# Tuning a minibinder against a SUKH-3 immunity protein

The surface this binder covers is a stretch of beta strands bearing hydrophobic side chains and histidines, bordered by charged loops and a helix. It belongs to the SUKH-3 immunity protein of a Micrococcaceae toxin-antitoxin system. Every structure and binding outcome here is computed, not measured.

Target sequence: MSETDLLLELNPTPGTVVKLVKKLVDEPWPRSDQERENLFARLGFISGGRYELENEESPHQMNELDICVGGQVLGSWDTYNRKFLGVTIHLYSTQESGAPAVQNGFNELRIQLTDLFGKPEHPWDNEETPPWIWEANGRTIITHFFNRRDSTVMLSVEGTALAAVAEADATSG

Starting binder, 70 residues in three helices: LKELKYRVRKAAEKLPPGLTILDMVDALFDTFRDDLNALSEADLMRVIAFIGTFAFRVHRRHEYKAALQQ

A model of the two together, with the target as the first chain:
């Protein structure tokens, strides 16, 4: 079975995912709940409930997200201090270590994201599977191949400035 | 399921620096093995995604903190 045949079996296709990422990078980043709701409506996203037990004291909140592209996709979106932080999706999750189709999907995503956004960083070279990171238009794009008892691909798009604030706050506390 | 995710988040935040992302995933799988084995397939996939997200975030925080101290 060729790599092309494996990619054709992936749902959503890497190309579909990359188009969503490009929209998330290109769209004006929402600065209010209303702007976020409008963005999600334009992208066809449906927000769900809280991801975990409610904790009103936590500045970091996660919510379920359906990106409505079909296939095995698990999504979430986050706020920090009630401001939109970003979205995270997990793709191609399979109960097989080192699943070839998942690895090929990750590689294709990485290649296409590099074509769009330029050379990535992979800062943690001591990692078996380091994440790959791009910055564009004030957004940080992250992808990572998790290869343990299960294989999955994580992909995240965050507002760069707010993510930096959130990390600085967590380190200080 | 929400309670389990909360417990996973709290455990991830207590992981020491110096672990790789995948080491953190292994540690969380070990800690919650019985809970994970009791889940439906759909719920398991949701918790695995949550584990992956927080292993990455905690690792990123550790690396950011280490860089500031140099």

Each variant is built on the best design so far, and its substitutions carry forward only if predicted binding improves.

## Around the target's Trp124 and Tyr51

The first variant combines E3D, F29M and F56Y. Binder Glu3 touches target Leu53, Phe29 touches target Arg149, and Phe56 sits against target Trp124, Pro131, Ile142 and Met154. This binder is predicted to stick about as well as the start. Tyr56 keeps the same partners, while Asp3 and Met29 only graze theirs, suggesting that those contacts matter little.

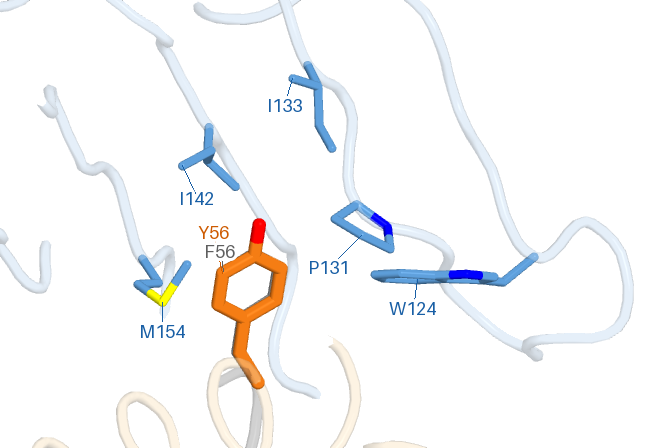
F56Y, with the old side chain gray, the new one orange, and target residues including Trp124, Pro131, Ile142 and Met154 blue. These views use one predicted model apiece and draw its polar contacts as dashes; the text follows the consensus of the predictions, so the two can differ.

Next come K5I, R60Y and K65S. Binder Lys5 lies against target Tyr51 and hydrogen-bonds to its backbone, Arg60 rests on target Trp124 and forms salt bridges with Glu158 and Glu167, and Lys65 touches target Thr171. Next to the start, this variant binds worse in the prediction. Ile5 reaches target Glu52 and Ser65 bonds to target Glu167, but Tyr60 cannot form the salt bridges, a plausible cause that is not isolated here.

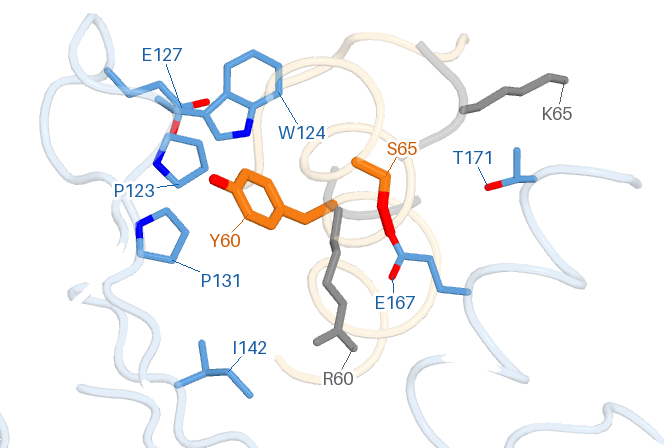
R60Y and K65S near target Trp124, Pro131, Glu167 and Thr171.

K5F alone replaces that same lysine beside target Tyr51. With it in place, predicted binding rises, and K5F carries forward. Phe5 gives up the hydrogen bond but stays against the tyrosine, where an aromatic ring probably packs better than a flexible, charged chain.

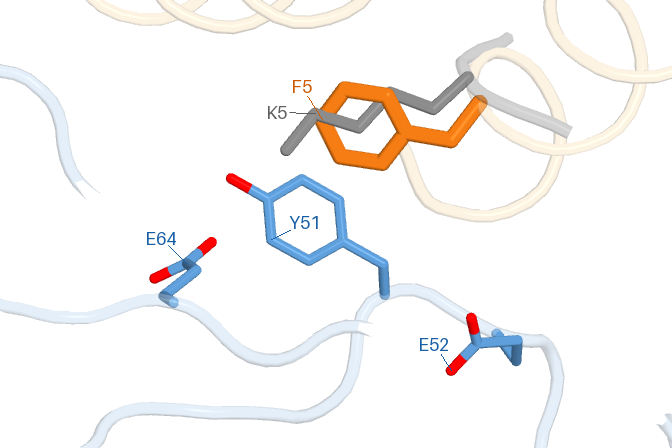
K5F with target Tyr51, Glu52 and Glu64.

E63M changes a helix 3 glutamate that leans on target Trp124. Applied to the best design so far, it is predicted to disfavor binding. Met63 touches the same tryptophan, so the local contacts don't explain the loss.

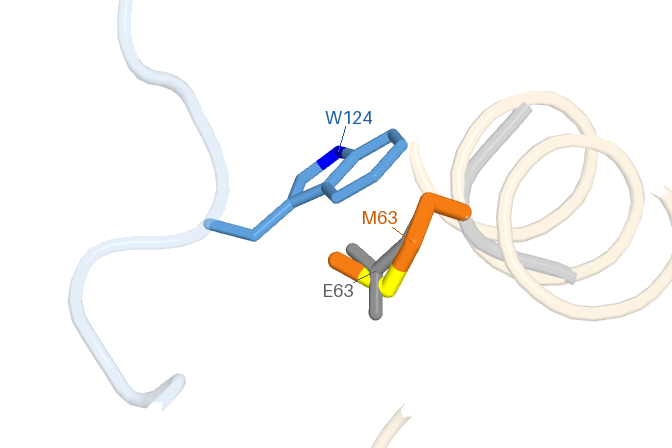
E63M beside target Trp124.

## Helix 3 across the strands and their edges

T53V replaces a binder threonine that hydrogen-bonds to target His90. The resulting binder is expected to stick worse than the best design so far. Val53 touches target Met62 instead. Since valine is nearly the same size, the missing hydroxyl is the likely cause.

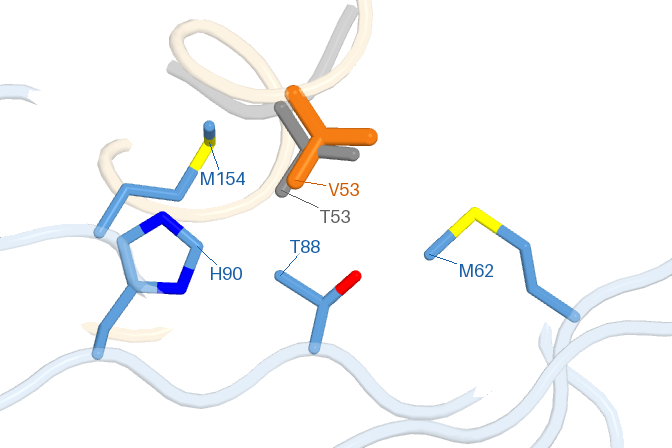
T53V among target Met62, Thr88, His90 and Met154.

R46I, F56L and R60N come together. Binder Arg46 pairs with target Glu64, Phe56 covers the hydrophobic patch by target Trp124, and Arg60 pairs with target Glu158. Next to the best design so far, this variant is modelled to bind far worse. Ile46 finds target Tyr51 and Leu74, but the salt bridges vanish and Leu56 no longer reaches target Trp124 or Ile142. Any of these losses could contribute.

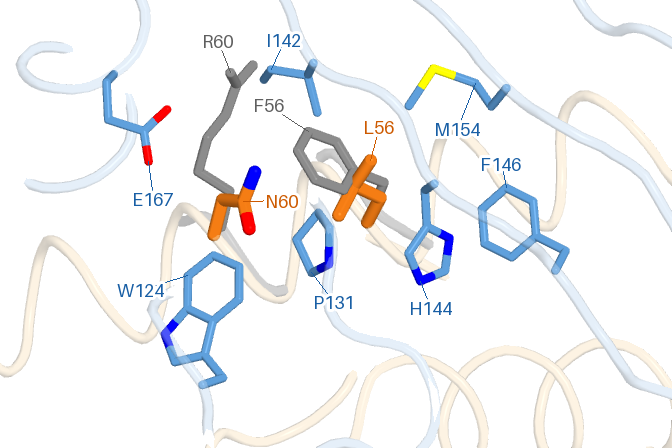
F56L and R60N with target Trp124, Pro131, Ile142, Met154 and Glu167.

L44R replaces a leucine that only brushes target Gln95 and Arg149. With it in place, computed binding stays about level. Arg44 lies along target Gln95 and pairs with Asp150, but repulsion from the target's nearby Arg149 may offset the gain.

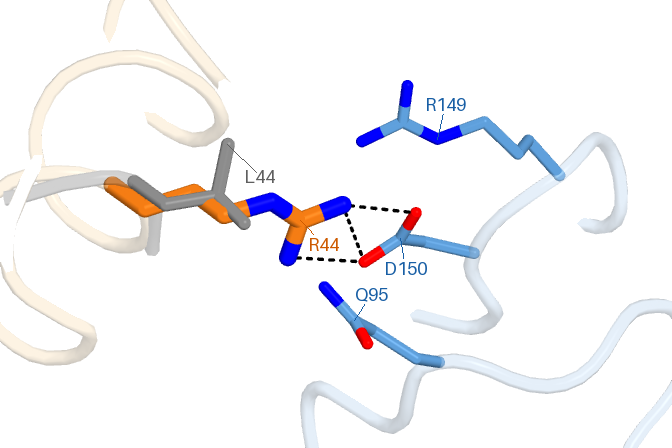
L44R with target Gln95, Arg149 and Asp150.

Another variant joins L44R, at that loosely engaged leucine, to F54M and R61T. Binder Phe54 rests on target Met62, and Arg61 on target Ala170. The set is predicted to be roughly binding-neutral. Arg44 again pairs with target Asp150 and Thr61 hydrogen-bonds to target Glu167, while Met54 hardly reaches its partner. Gains and losses may cancel, or all be small.

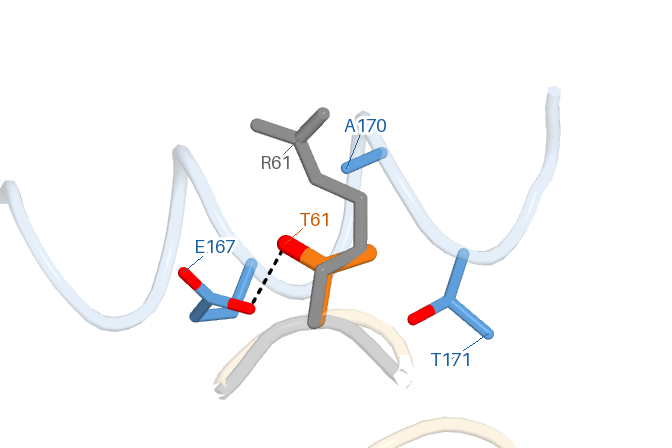
R61T near target Glu167, Ala170 and Thr171.

F54M by itself removes the ring lying on target Met62. This binder is predicted to stick about as well as the best design so far. Met54 makes only glancing contact, so the ring seems dispensable.

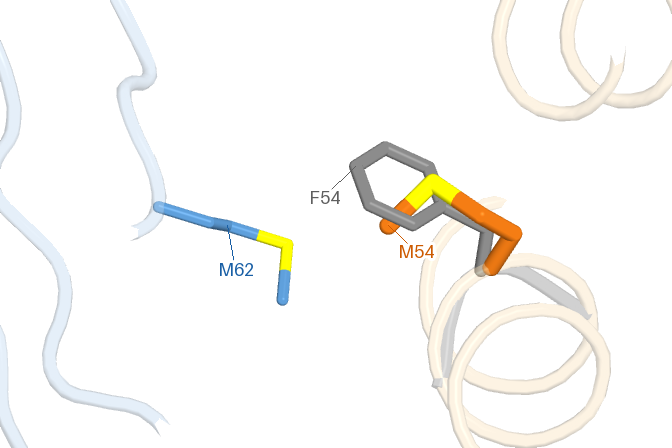
F54M beside target Met62.

## Helix 2 and the target's helical edge

V25A, F29Q and R61T alter binder residues that touch target Phe146, Arg149 and Ala170, respectively. Next to the best design so far, the variant binds better in the model, and all three carry forward. Ala25 still meets target Phe146, Gln29 makes little contact, and Thr61 adds hydrogen bonding to target Glu167. That bonding may help, but R61T also appears in a neutral combination, and no single substitution can take the credit.

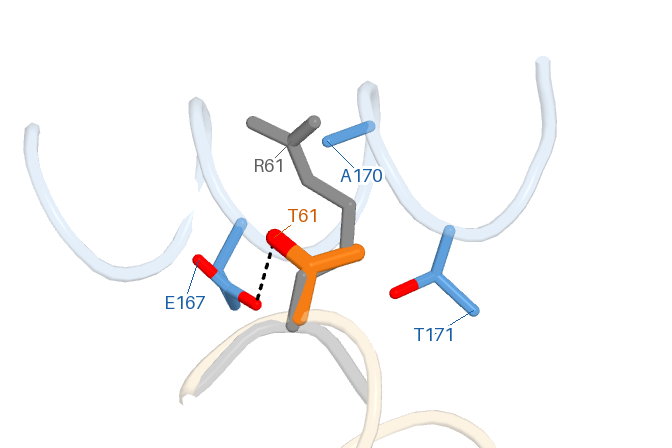
R61T with target Glu167, Ala170 and Thr171.

L22D replaces a helix 2 leucine lying against target Phe146 and Arg148. With it in place, predicted binding holds roughly steady. Asp22 hydrogen-bonds to target Thr129 and His144 but sits near target Glu127, so new polar contacts may balance repulsion and lost packing.

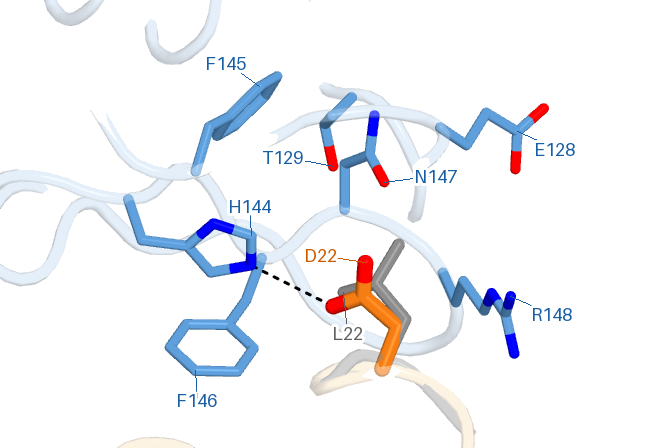
L22D among target Thr129, His144, Phe146 and Arg148.

## From the central strands to the charged rim

A49L enlarges a binder alanine tucked against target Leu74 and His90, its backbone hydrogen-bonded to the histidine. Applied to the best design so far, it is computed to disfavor binding. Leu49 adds contact with target Gly75 but loses the hydrogen bond, suggesting that extra bulk disturbs a close fit.

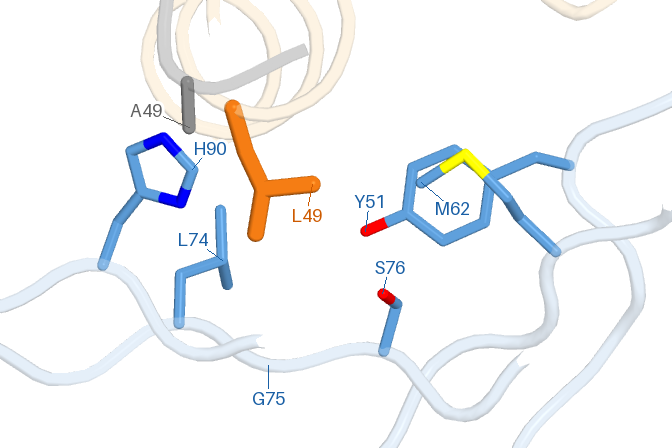
A49L near target Leu74, Gly75 and His90.

A25V and T61R restore starting residues, alongside Y64R. Binder Ala25 touches target Phe146, Thr61 bonds to target Glu167, and Tyr64 lies over target Glu167 and Thr171. The binder bearing all three is predicted to stick worse than the best design so far. Arg64 gains a salt bridge to target Glu167, which apparently cannot make up for the other changes, including the loss of Thr61's hydrogen bonding and the tyrosine ring.

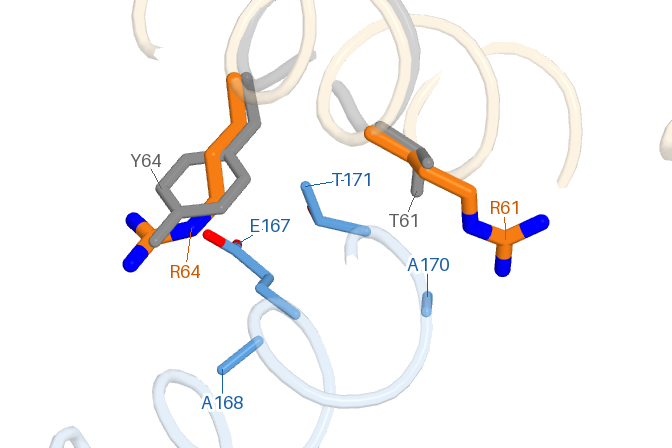
Y64R and T61R with target Glu167, Ala168, Ala170 and Thr171.

R46N, I48H and K65N follow. Binder Arg46 pairs with target Glu64, Ile48 skims target Asp150, and Lys65 touches target Thr171. Next to the best design so far, this variant is expected to bind about equally well. Asn65 keeps its neighbor, and His48 hydrogen-bonds to target Asp150, perhaps compensating for the lost salt bridge.

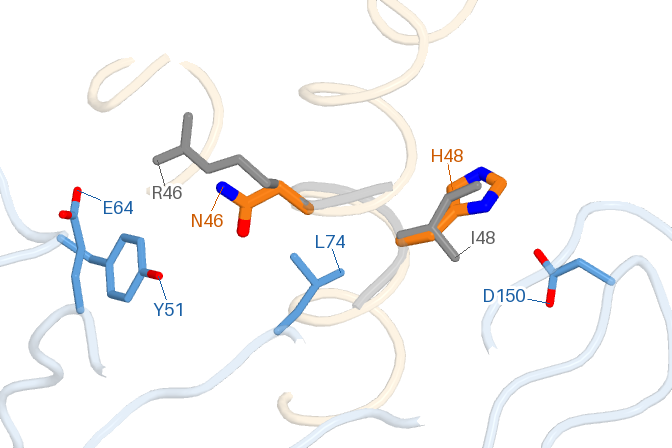
R46N and I48H with target Tyr51, Glu64, Leu74 and Asp150.

R60V changes only the arginine that rests on target Trp124 and pairs with target Glu158 and Glu167. With it in place, predicted binding falls sharply. Val60 still touches target Trp124 and Glu167, which points to the long side chain's positive charge as the missing ingredient.

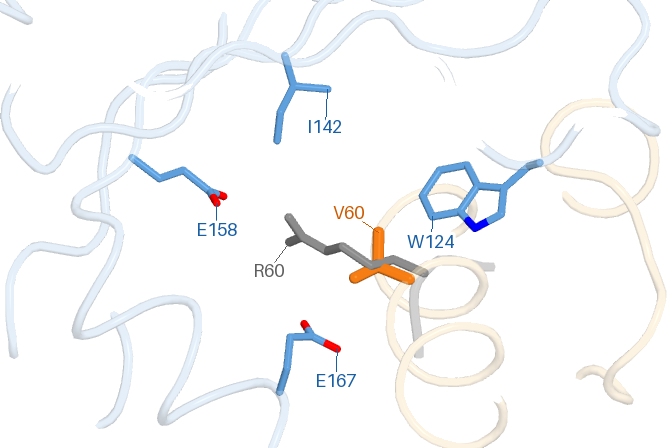
R60V with target Trp124, Ile142, Glu158 and Glu167.

L44R appears again, on a design whose Leu44 just grazes target Gln95. Applied here, it is predicted to favor binding, and it carries forward. Arg44 settles against target Gln95 and pairs with target Asp150, while binder Lys2 gains a backbone hydrogen bond to target Leu53. The same salt bridge forms in the neutral L44R variants, so the benefit probably depends on the surrounding sequence, which now includes Ala25, Gln29 and Thr61.

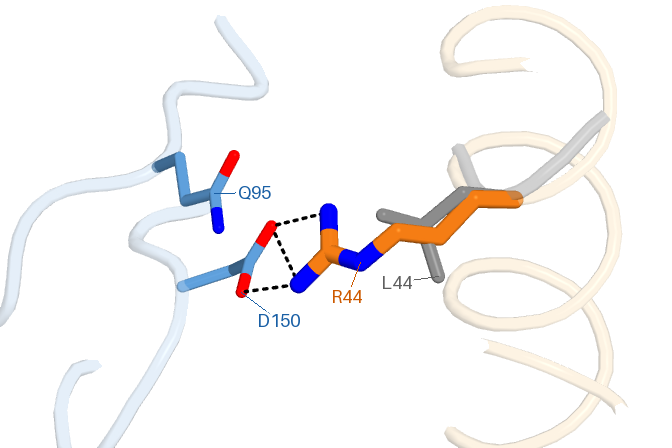
L44R beside target Gln95 and Asp150.

R60P puts proline in place of the arginine contacting target Trp124, Glu158 and Glu167. This binder is modelled to stick far worse than the best design so far. Pro60 holds no consistent contact with the target, and besides losing the salt bridges it may distort helix 3.

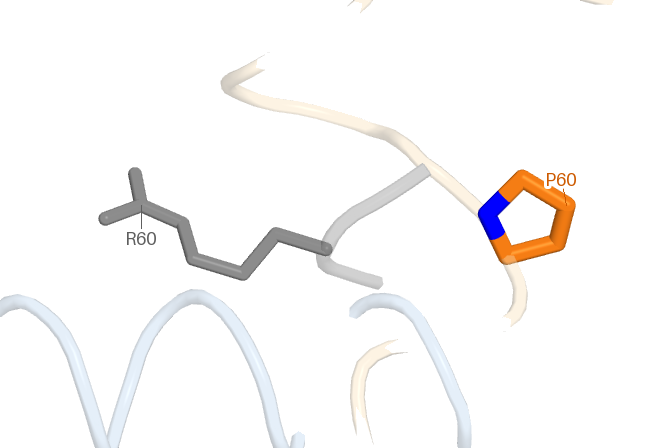
R60P, with the old binder laid onto the new pose and no target residue close enough to draw.

## What this target wants from a binder

The best design overall carries K5F, V25A, F29Q, L44R and R61T. It is predicted to bind far better than the start, with a confidently modelled interface.

Final sequence: LKELFYRVRKAAEKLPPGLTILDMADALQDTFRDDLNALSEADRMRVIAFIGTFAFRVHRTHEYKAALQQ

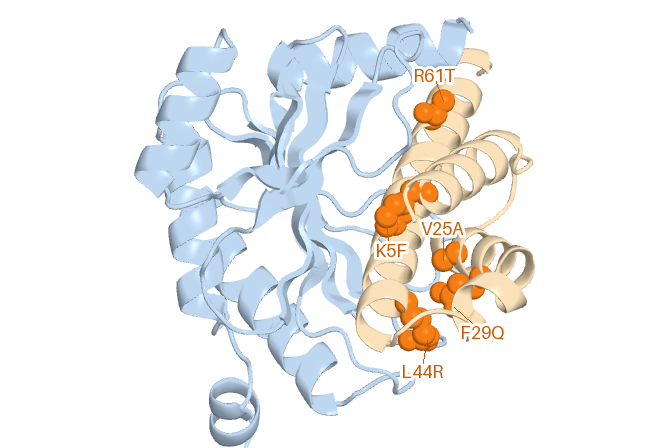
The whole final complex, with the target pale blue, the binder pale orange, and side chains that differ from the start as orange spheres.

Most clearly, the predictions favor arginine at binder position 60, reaching target Glu158 and Glu167. Every variant that replaces it fares worse. Along the same helix, they favor a small residue at 49 and threonine's hydroxyl at 53, both facing target His90. An aromatic ring at 56 appears to suit the patch by target Trp124, although that position is never changed alone.

At the edges, the predictions favor binder Phe5 against target Tyr51, the combination of Ala25, Gln29 and Thr61, and, in that setting, Arg44 beside target Asp150. Binder positions 22 and 54 tolerate the replacements tried. The substitutions to avoid, on this computed evidence, are an uncharged residue at 60, leucine's bulk at 49, valine at 53 and methionine in place of Glu63.